# Side-chain replacements in a minibinder against a bacterial copper-binding protein

The target is a copper-binding protein from Pseudomonadota, possibly one domain of a larger chain.

Target sequence: MTIRNNIILAGLAATCIYFSAATAHHSHGNYEMTEYTHLEGTVMELHWMNPHTWIYLEVQDGNEEAMVWALEGGSPGALLRGGWEPDTIEAGDEITVRCHRLKDDSNGCLLGFIALPGGEEKEFD

The binder is a helical miniprotein of 89 residues.

Starting sequence: DPLLEAMRARIEALRTAIALVQANPQFAPDNAELVKDVFIAATEVTDEAIATGDPKYDKEIAELQRLIAELEKLNRKAYLEYLKEKKRQ

Here is the predicted structure of the unmutated complex.
Amino acid sequence: MTIRNNIILAGLAATCIYFSAATAHHSHGNYEMTEYTHLEGTVMELHWMNPHTWIYLEVQDGNEEAMVWALEGGSPGALLRGGWEPDTIEAGDEITVRCHRLKDDSNGCLLGFIALPGGEEKEFD
Amino acid sequence: DPLLEAMRARIEALRTAIALVQANPQFAPDNAELVKDVFIAATEVTDEAIATGDPKYDKEIAELQRLIAELEKLNRKAYLEYLKEKKRQ
């Protein structure tokens, strides 16, 4: 990874990413990684797919209308190793999450942890 | 080199899928099914190439990673909009 960053980044750094650490995190560079955002909502859909699993969450933010968030999780392989199954979280489930929100204020978040009602937080990345 | 040929085929498949998603954003559910196999195949060949540790694959690895990230971003954006419209109706 490091050696390839030096060689490949000569072209890519001129366009999108400035330093080698950014290449290792280029798919996550749009997220605010220095803090967690907390969301609570109802699962609309879960997409069990490569390279990342996605959860679409309906969040009521104290306003009159709920908003839909796209939550990026880990790969199916990583999640299975962590003890998740494709049906552990289903549409209609209420969950709380800690995630890293997109820097551009759109409703996207990189999942860190998920908790089901009455359950402990579990890593979903 | 059969691995290199496979990597280049997956790069072309990714480019085709990206163009299709960009041209047809309102068919997000159909796009998700269409691109699923493209993601699987591209991820597998990229992981295989990384596992070799051979720098001769570095150019194709970088391009695969870039295109996978681009397609995923496009697919997520389109699907979020689809869900917003479905919910509003």
């Amino acid at each position: 990874m490091t050696i390839r960053n030096n060689i490949i980044l000569a072209g890519l750094a001129a366009t999108c990413i400035y330093f080698s650490a950014a290449t290792a995190h280029h798919s996550h560079g749009n997220y605010e990684m220095t803090e967690y955002t907390h969301l609570e909502g109802t699962v609309m859909e879960l997409h069990w797919m490569n390279p990342h699993t996605w959860i679409y969450l309906e969040v009521q933010d104290g306003n009159e209308e709920a908003m839909v968030w796209a939550l990026e999780g880990g790969s199916p392989g990583a999640l299975l190793r962590g003890g998740w199954e494709p049906d552990t979280i289903e549409a209609g489930d209420e969950i709380t999450v800690r995630c890293h929100r997109l820097k551009d204020d759109s409703n996207g978040c990189l999942l860190g942890f998920i908790a089901l009602p009455g359950g402990e937080e579990k890593e979903f990345d | 080199d059969p691995l290199l040929e496979a990597m280049r085929a997956r790069i072309e498949a990714l480019r085709t899928a990206i163009a299709l998603v960009q041209a047809n954003p309102q068919f997000a559910p159909d796009n998700a099914e269409l691109v699923k196999d493209v993601f699987i195949a591209a991820t597998e060949v990229t992981d295989e190439a990384i596992a070799t540790g051979d720098p001769k694959y570095d150019k194709e690895i970088a391009e695969l990673q870039r295109l996978i990230a681009e397609l995923e971003k496009l697919n997520r954006k389109a699907y979020l909009e689809y869900l917003k419209e479905k919910k509003r109706q």

The target's site has two adjoining parts. A loop presents Met49, Asn50, Pro51 and His52, while neighbouring strands present Met44, His47, Trp54, Tyr56 and Val68 alongside the acidic Glu45 and Glu58. The binder's third helix meets the loop, and its fourth runs from the loop across the strands. All structures and binding outcomes here are computed predictions, not experimental measurements.

## 1. F39H

F39H scores below the starting design. The binder's Phe39 rests against target Met49, Asn50 and Pro51, whereas the histidine variant cannot be placed reliably. A smaller, more polar ring probably suits the methionine and proline less well.

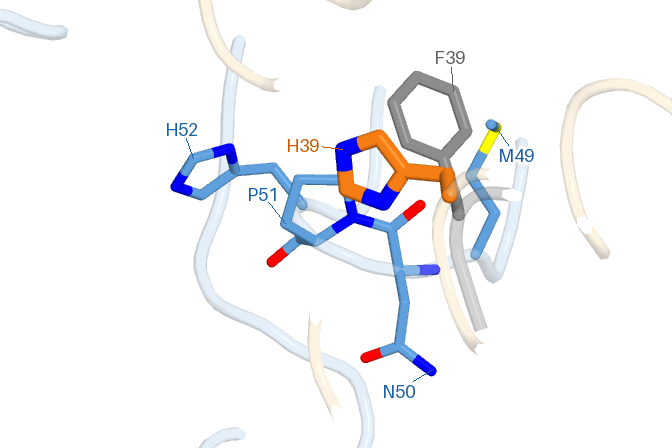
F39H overlaid on the earlier pose near target Met49 to His52, with the old side chain gray, the new one orange and target residues blue. Dashes in these pictures mark polar contacts in a single prediction; the text goes by what most predictions agree on, which may be fewer bonds.

## 2. E72D

E72D is predicted to destabilize the complex. Binder Glu72 touches target Pro51 and hydrogen-bonds to His52 and Trp54; with aspartate, no dependable pose emerges. Since the charge is conserved, the likely cost is reach, aspartate being one methylene shorter.

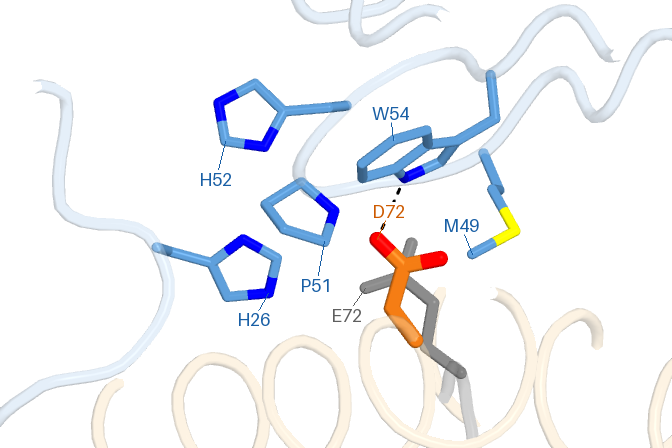
E72D beside target Pro51, His52 and Trp54.

## 3. Y79W

Y79W comes out far ahead in the prediction and becomes the current lead. Binder Tyr79 lies against target Glu45, His47 and Tyr56 and hydrogen-bonds to Glu45. Tryptophan keeps these neighbours without the bond, suggesting that broad aromatic coverage matters more here. Elsewhere, binder Thr43 gains contact with target Asn50, and binder Lys87 with target Met44.

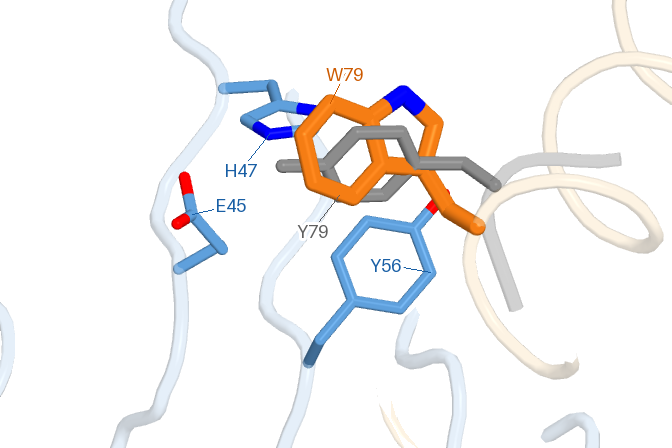
Y79W beside target Glu45, His47 and Tyr56.

## 4. E72D

With Trp79 in place, E72D scores far below the current lead. Aspartate still hydrogen-bonds to target Trp54 and now lies against it, but loses the His52 bond and Pro51 contact as the binder moves. Both tests suggest that glutamate's length is needed to reach the loop.

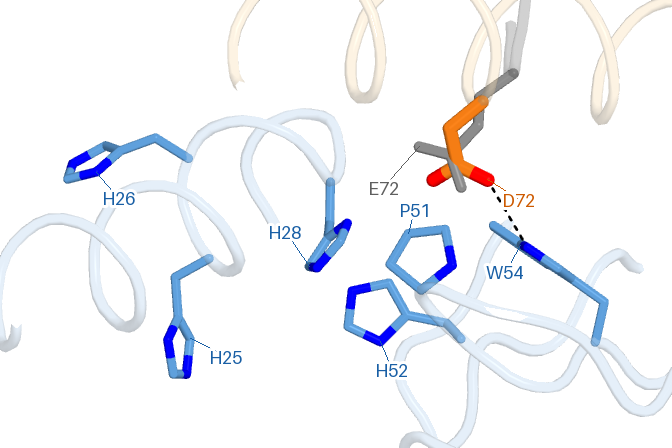
E72D near target His26, Pro51, His52 and Trp54.

## 5. K84R

K84R leaves the prediction essentially unchanged and is not kept. Binder Lys84 only grazes target Val68, while arginine settles against it in a shifted pose that also brings binder Lys36 onto target Met49. These added contacts give no evident benefit.

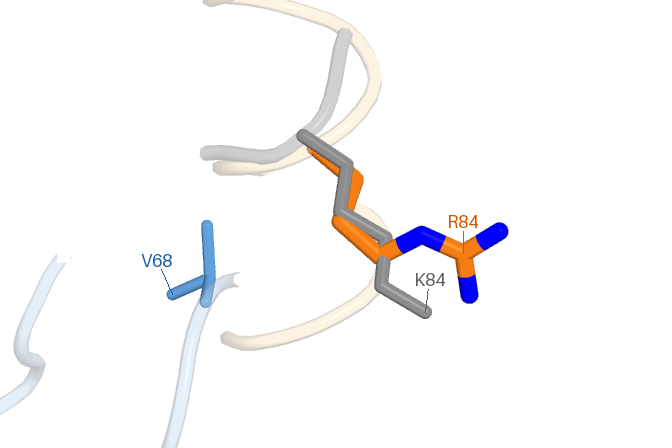
K84R beside target Val68.

## 6. L83W

L83W scores level with the current lead, so leucine stays. Both side chains cover target Met44, Glu45, Tyr56 and Val68. Tryptophan adds a hydrogen bond to Glu45, but binder Lys87 loses contact with Met44, and the two effects may cancel.

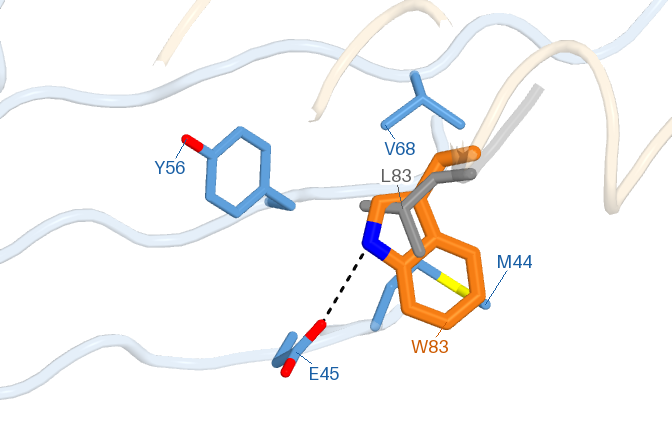
L83W among target Met44, Glu45, Tyr56 and Val68.

## 7. L80N

The L80N variant is predicted to bind far worse. Binder Leu80 sits on a largely nonpolar patch of target Tyr56, Val68, Trp69 and Ala70, and the asparagine variant has no trustworthy placement. Burying an amide here would probably strip away its water without supplying new hydrogen-bond partners.

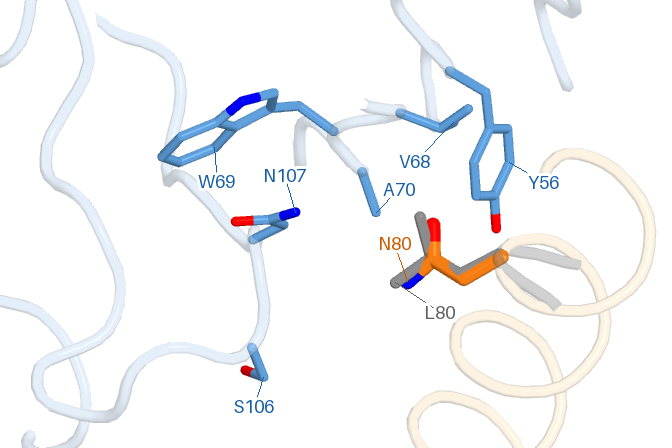
L80N overlaid on the earlier pose near target Tyr56, Val68, Trp69 and Ala70.

## 8. N75F

N75F comes out behind in the prediction. Binder Asn75 brushes target Met49 and Tyr56, and phenylalanine makes fuller contact with Met49. The binder moves, its Lys36 reaching Met49 and its Trp79 bonding to target Glu45, but its Leu83 leaves target Val68. Disturbed packing on the strands may outweigh the gains.

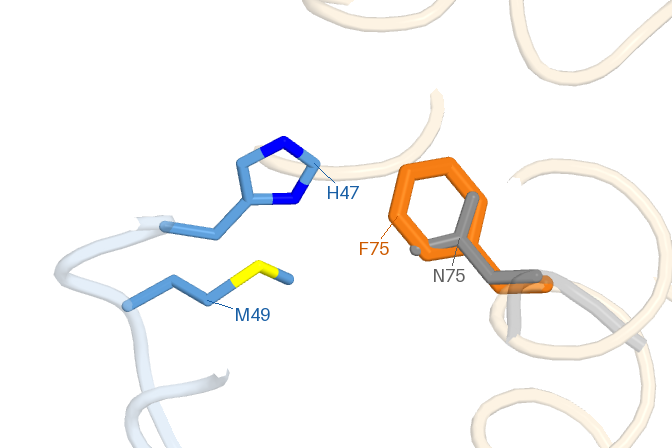
N75F near target His47 and Met49.

## 9. L83M

L83M scores below the current lead. Methionine retains leucine's contacts with target Met44, Glu45, Tyr56 and Val68, and binder Lys36 gains target Met49, yet binder Trp79 loses Glu45. That loss, or the cost of ordering a more flexible side chain, may be responsible.

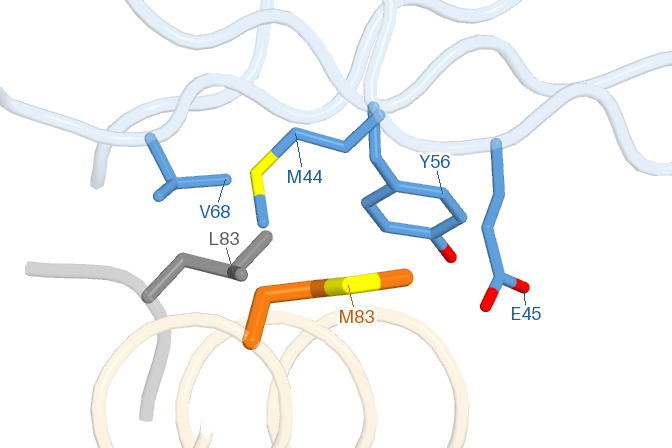
L83M among target Met44, Glu45, Tyr56 and Val68.

## 10. K87L

K87L is predicted to stabilize the complex and joins Y79W in the current lead. Binder Lys87 touches target Met44 and forms a salt bridge with Glu58. Leucine gives up the bridge but touches both residues and adds Ala66 and Val68, while the adjusted pose brings binder Lys84 against Val68. Extending the nonpolar contact apparently repays the loss of an ion pair, which water can weaken.

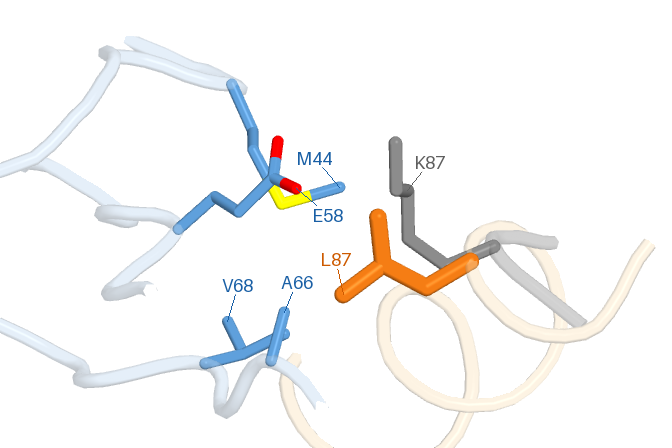
K87L among target Met44, Glu58, Ala66 and Val68.

## 11. K73D

K73D makes no appreciable difference to predicted binding and is set aside. Neither side chain contacts the target consistently, which may explain why the charge reversal is tolerated. Binder Phe39 gains contact with target Pro51, to no clear effect.

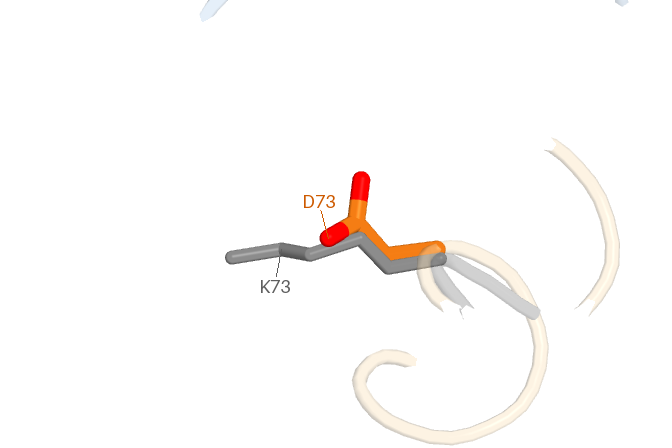
K73D, with no target residue close enough to draw.

## 12. I40N

I40N scores above the current lead and is carried forward. Binder Ile40 scarcely reaches target Asn50, whereas asparagine hydrogen-bonds to both its backbone and its side chain. As the pose adjusts, binder Glu72 loses its packing against target His52 and its bond to Trp54, and binder Lys84 draws back from target Val68. The new bonds plausibly outweigh these losses, since this amide, unlike one at position 80, has polar partners at hand.

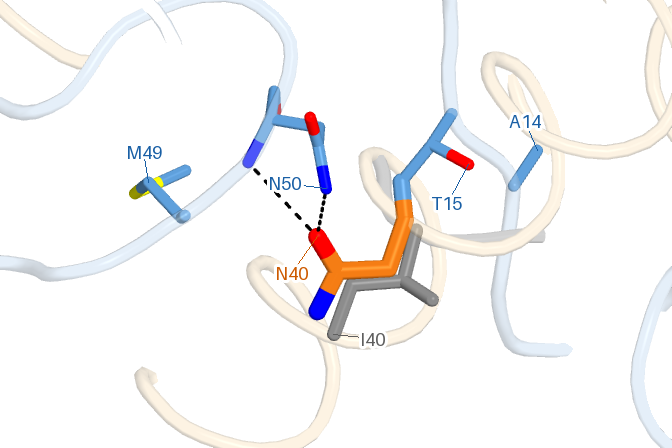
I40N near target Met49 and Asn50, with the old binder overlaid on the new pose.

## 13. A42Y

With A42Y, the design is predicted to bind worse. Binder Ala42 has no lasting target contact, and tyrosine only skims Pro51. In the altered pose, binder Phe39 gains target Asn50 and Pro51 and binder Glu72 regains its Trp54 bond, while binder Lys36 loses target Met49. The contacts do not readily explain the decline.

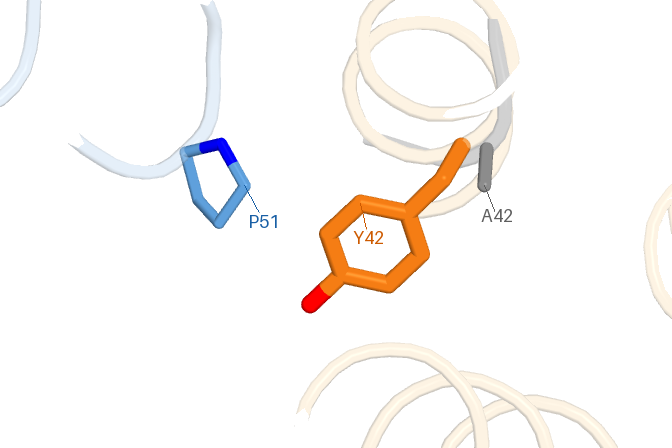
A42Y near target Pro51, with the old binder overlaid on the new pose.

## 14. K84Q

K84Q roughly ties with the current lead and is not retained. Where lysine grazes target Val68, glutamine, in a shifted pose, touches Met67 and Val68 and hydrogen-bonds to the backbone of Ala66 and Val68. Such bonds may merely substitute for bonds to water.

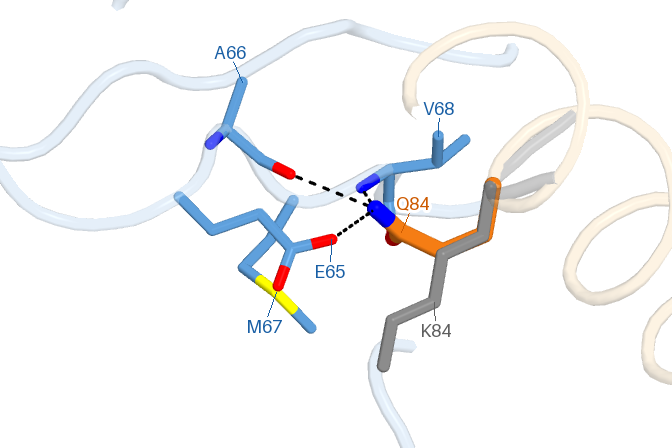
K84Q beside target Glu65, Ala66, Met67 and Val68.

## 15. F39M

The prediction is about the same for F39M, and phenylalanine remains. Either residue lies against target Met49, although the binder moves and its Glu72 engages target His52 and Trp54 more fully. Together with the earlier histidine result, this suggests that nonpolar character matters more than a ring at position 39.

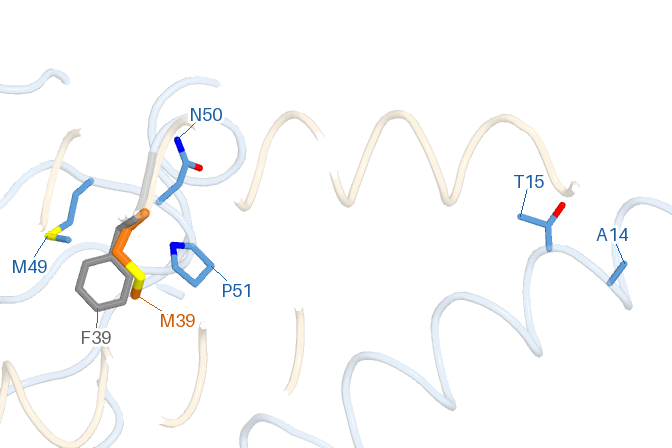
F39M near target Met49, Asn50 and Pro51.

## 16. I50L

I50L comes out even with the current lead and is dropped. The pose changes, but neither isomer at binder position 50 makes steady contact with the target, consistent with a position outside the interface.

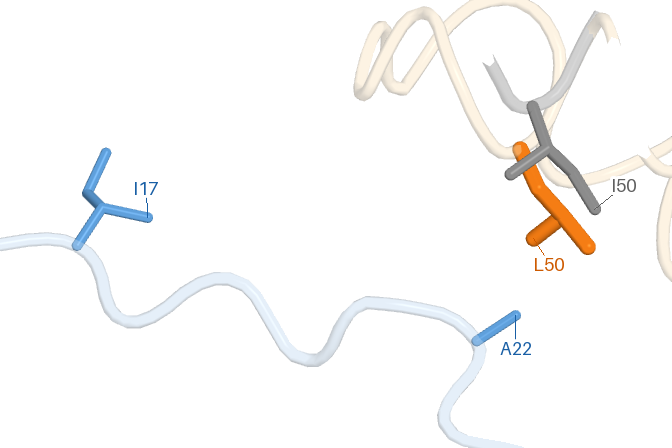
I50L with target Ile17 and Ala22.

## 17. D47S

D47S has little effect on predicted binding and is not adopted. Although the binder repositions, neither its Asp47 nor the serine holds a target contact, so this charge appears dispensable.

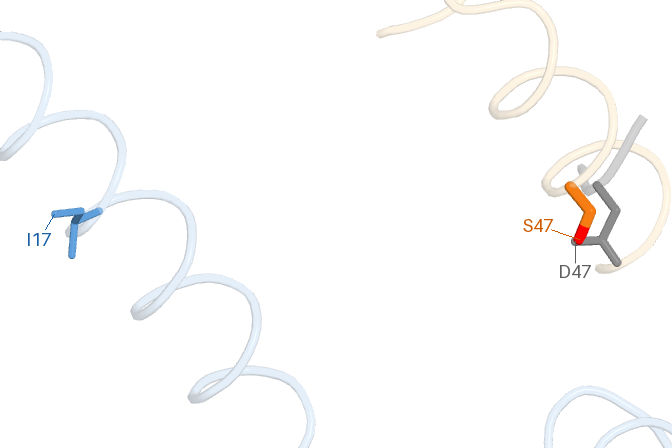
D47S with target Ile17.

## The final design and what the predictions favor

The best design is Y79W+K87L+I40N. It is predicted to bind far better than the starting design, with a confidently modelled interface.

Final sequence: DPLLEAMRARIEALRTAIALVQANPQFAPDNAELVKDVFNAATEVTDEAIATGDPKYDKEIAELQRLIAELEKLNRKAWLEYLKEKLRQ

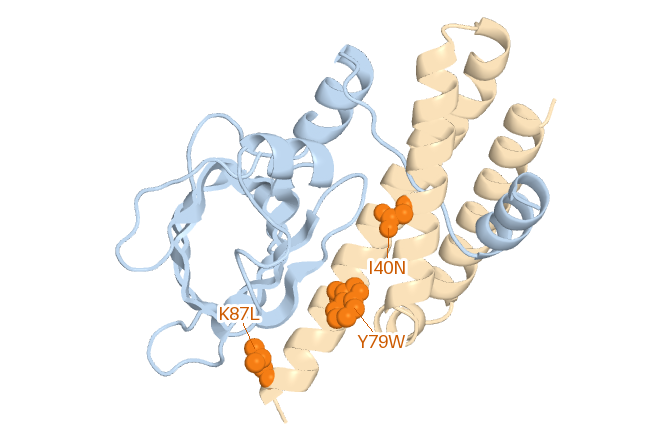
The final complex, with the target pale blue, the binder pale orange and the side chains that differ from the start as orange spheres.

Against the target's strands, the predictions favor a continuous nonpolar face on the binder's fourth helix. This comprises a broad aromatic, Trp79, over target Glu45, His47 and Tyr56, followed by Leu80, Leu83 and Leu87 around target Val68. Position 83 also accepts tryptophan. Binder Ile68 and Arg76 contact target Pro51 and Trp54 respectively, but their preferences are untested.

At the target's loop, the predictions favor a nonpolar residue at binder position 39 against Met49, asparagine at 40 to hydrogen-bond with Asn50, and glutamate at 72, long enough to reach His52.

They disfavor asparagine at binder position 80, histidine at 39, aspartate at 72, methionine at 83, and the bulky aromatics tried at 42 and 75. The replacements at 47, 50, 73 and 84 matter little, even where they add contacts, so additional contact alone is a poor guide to predicted binding.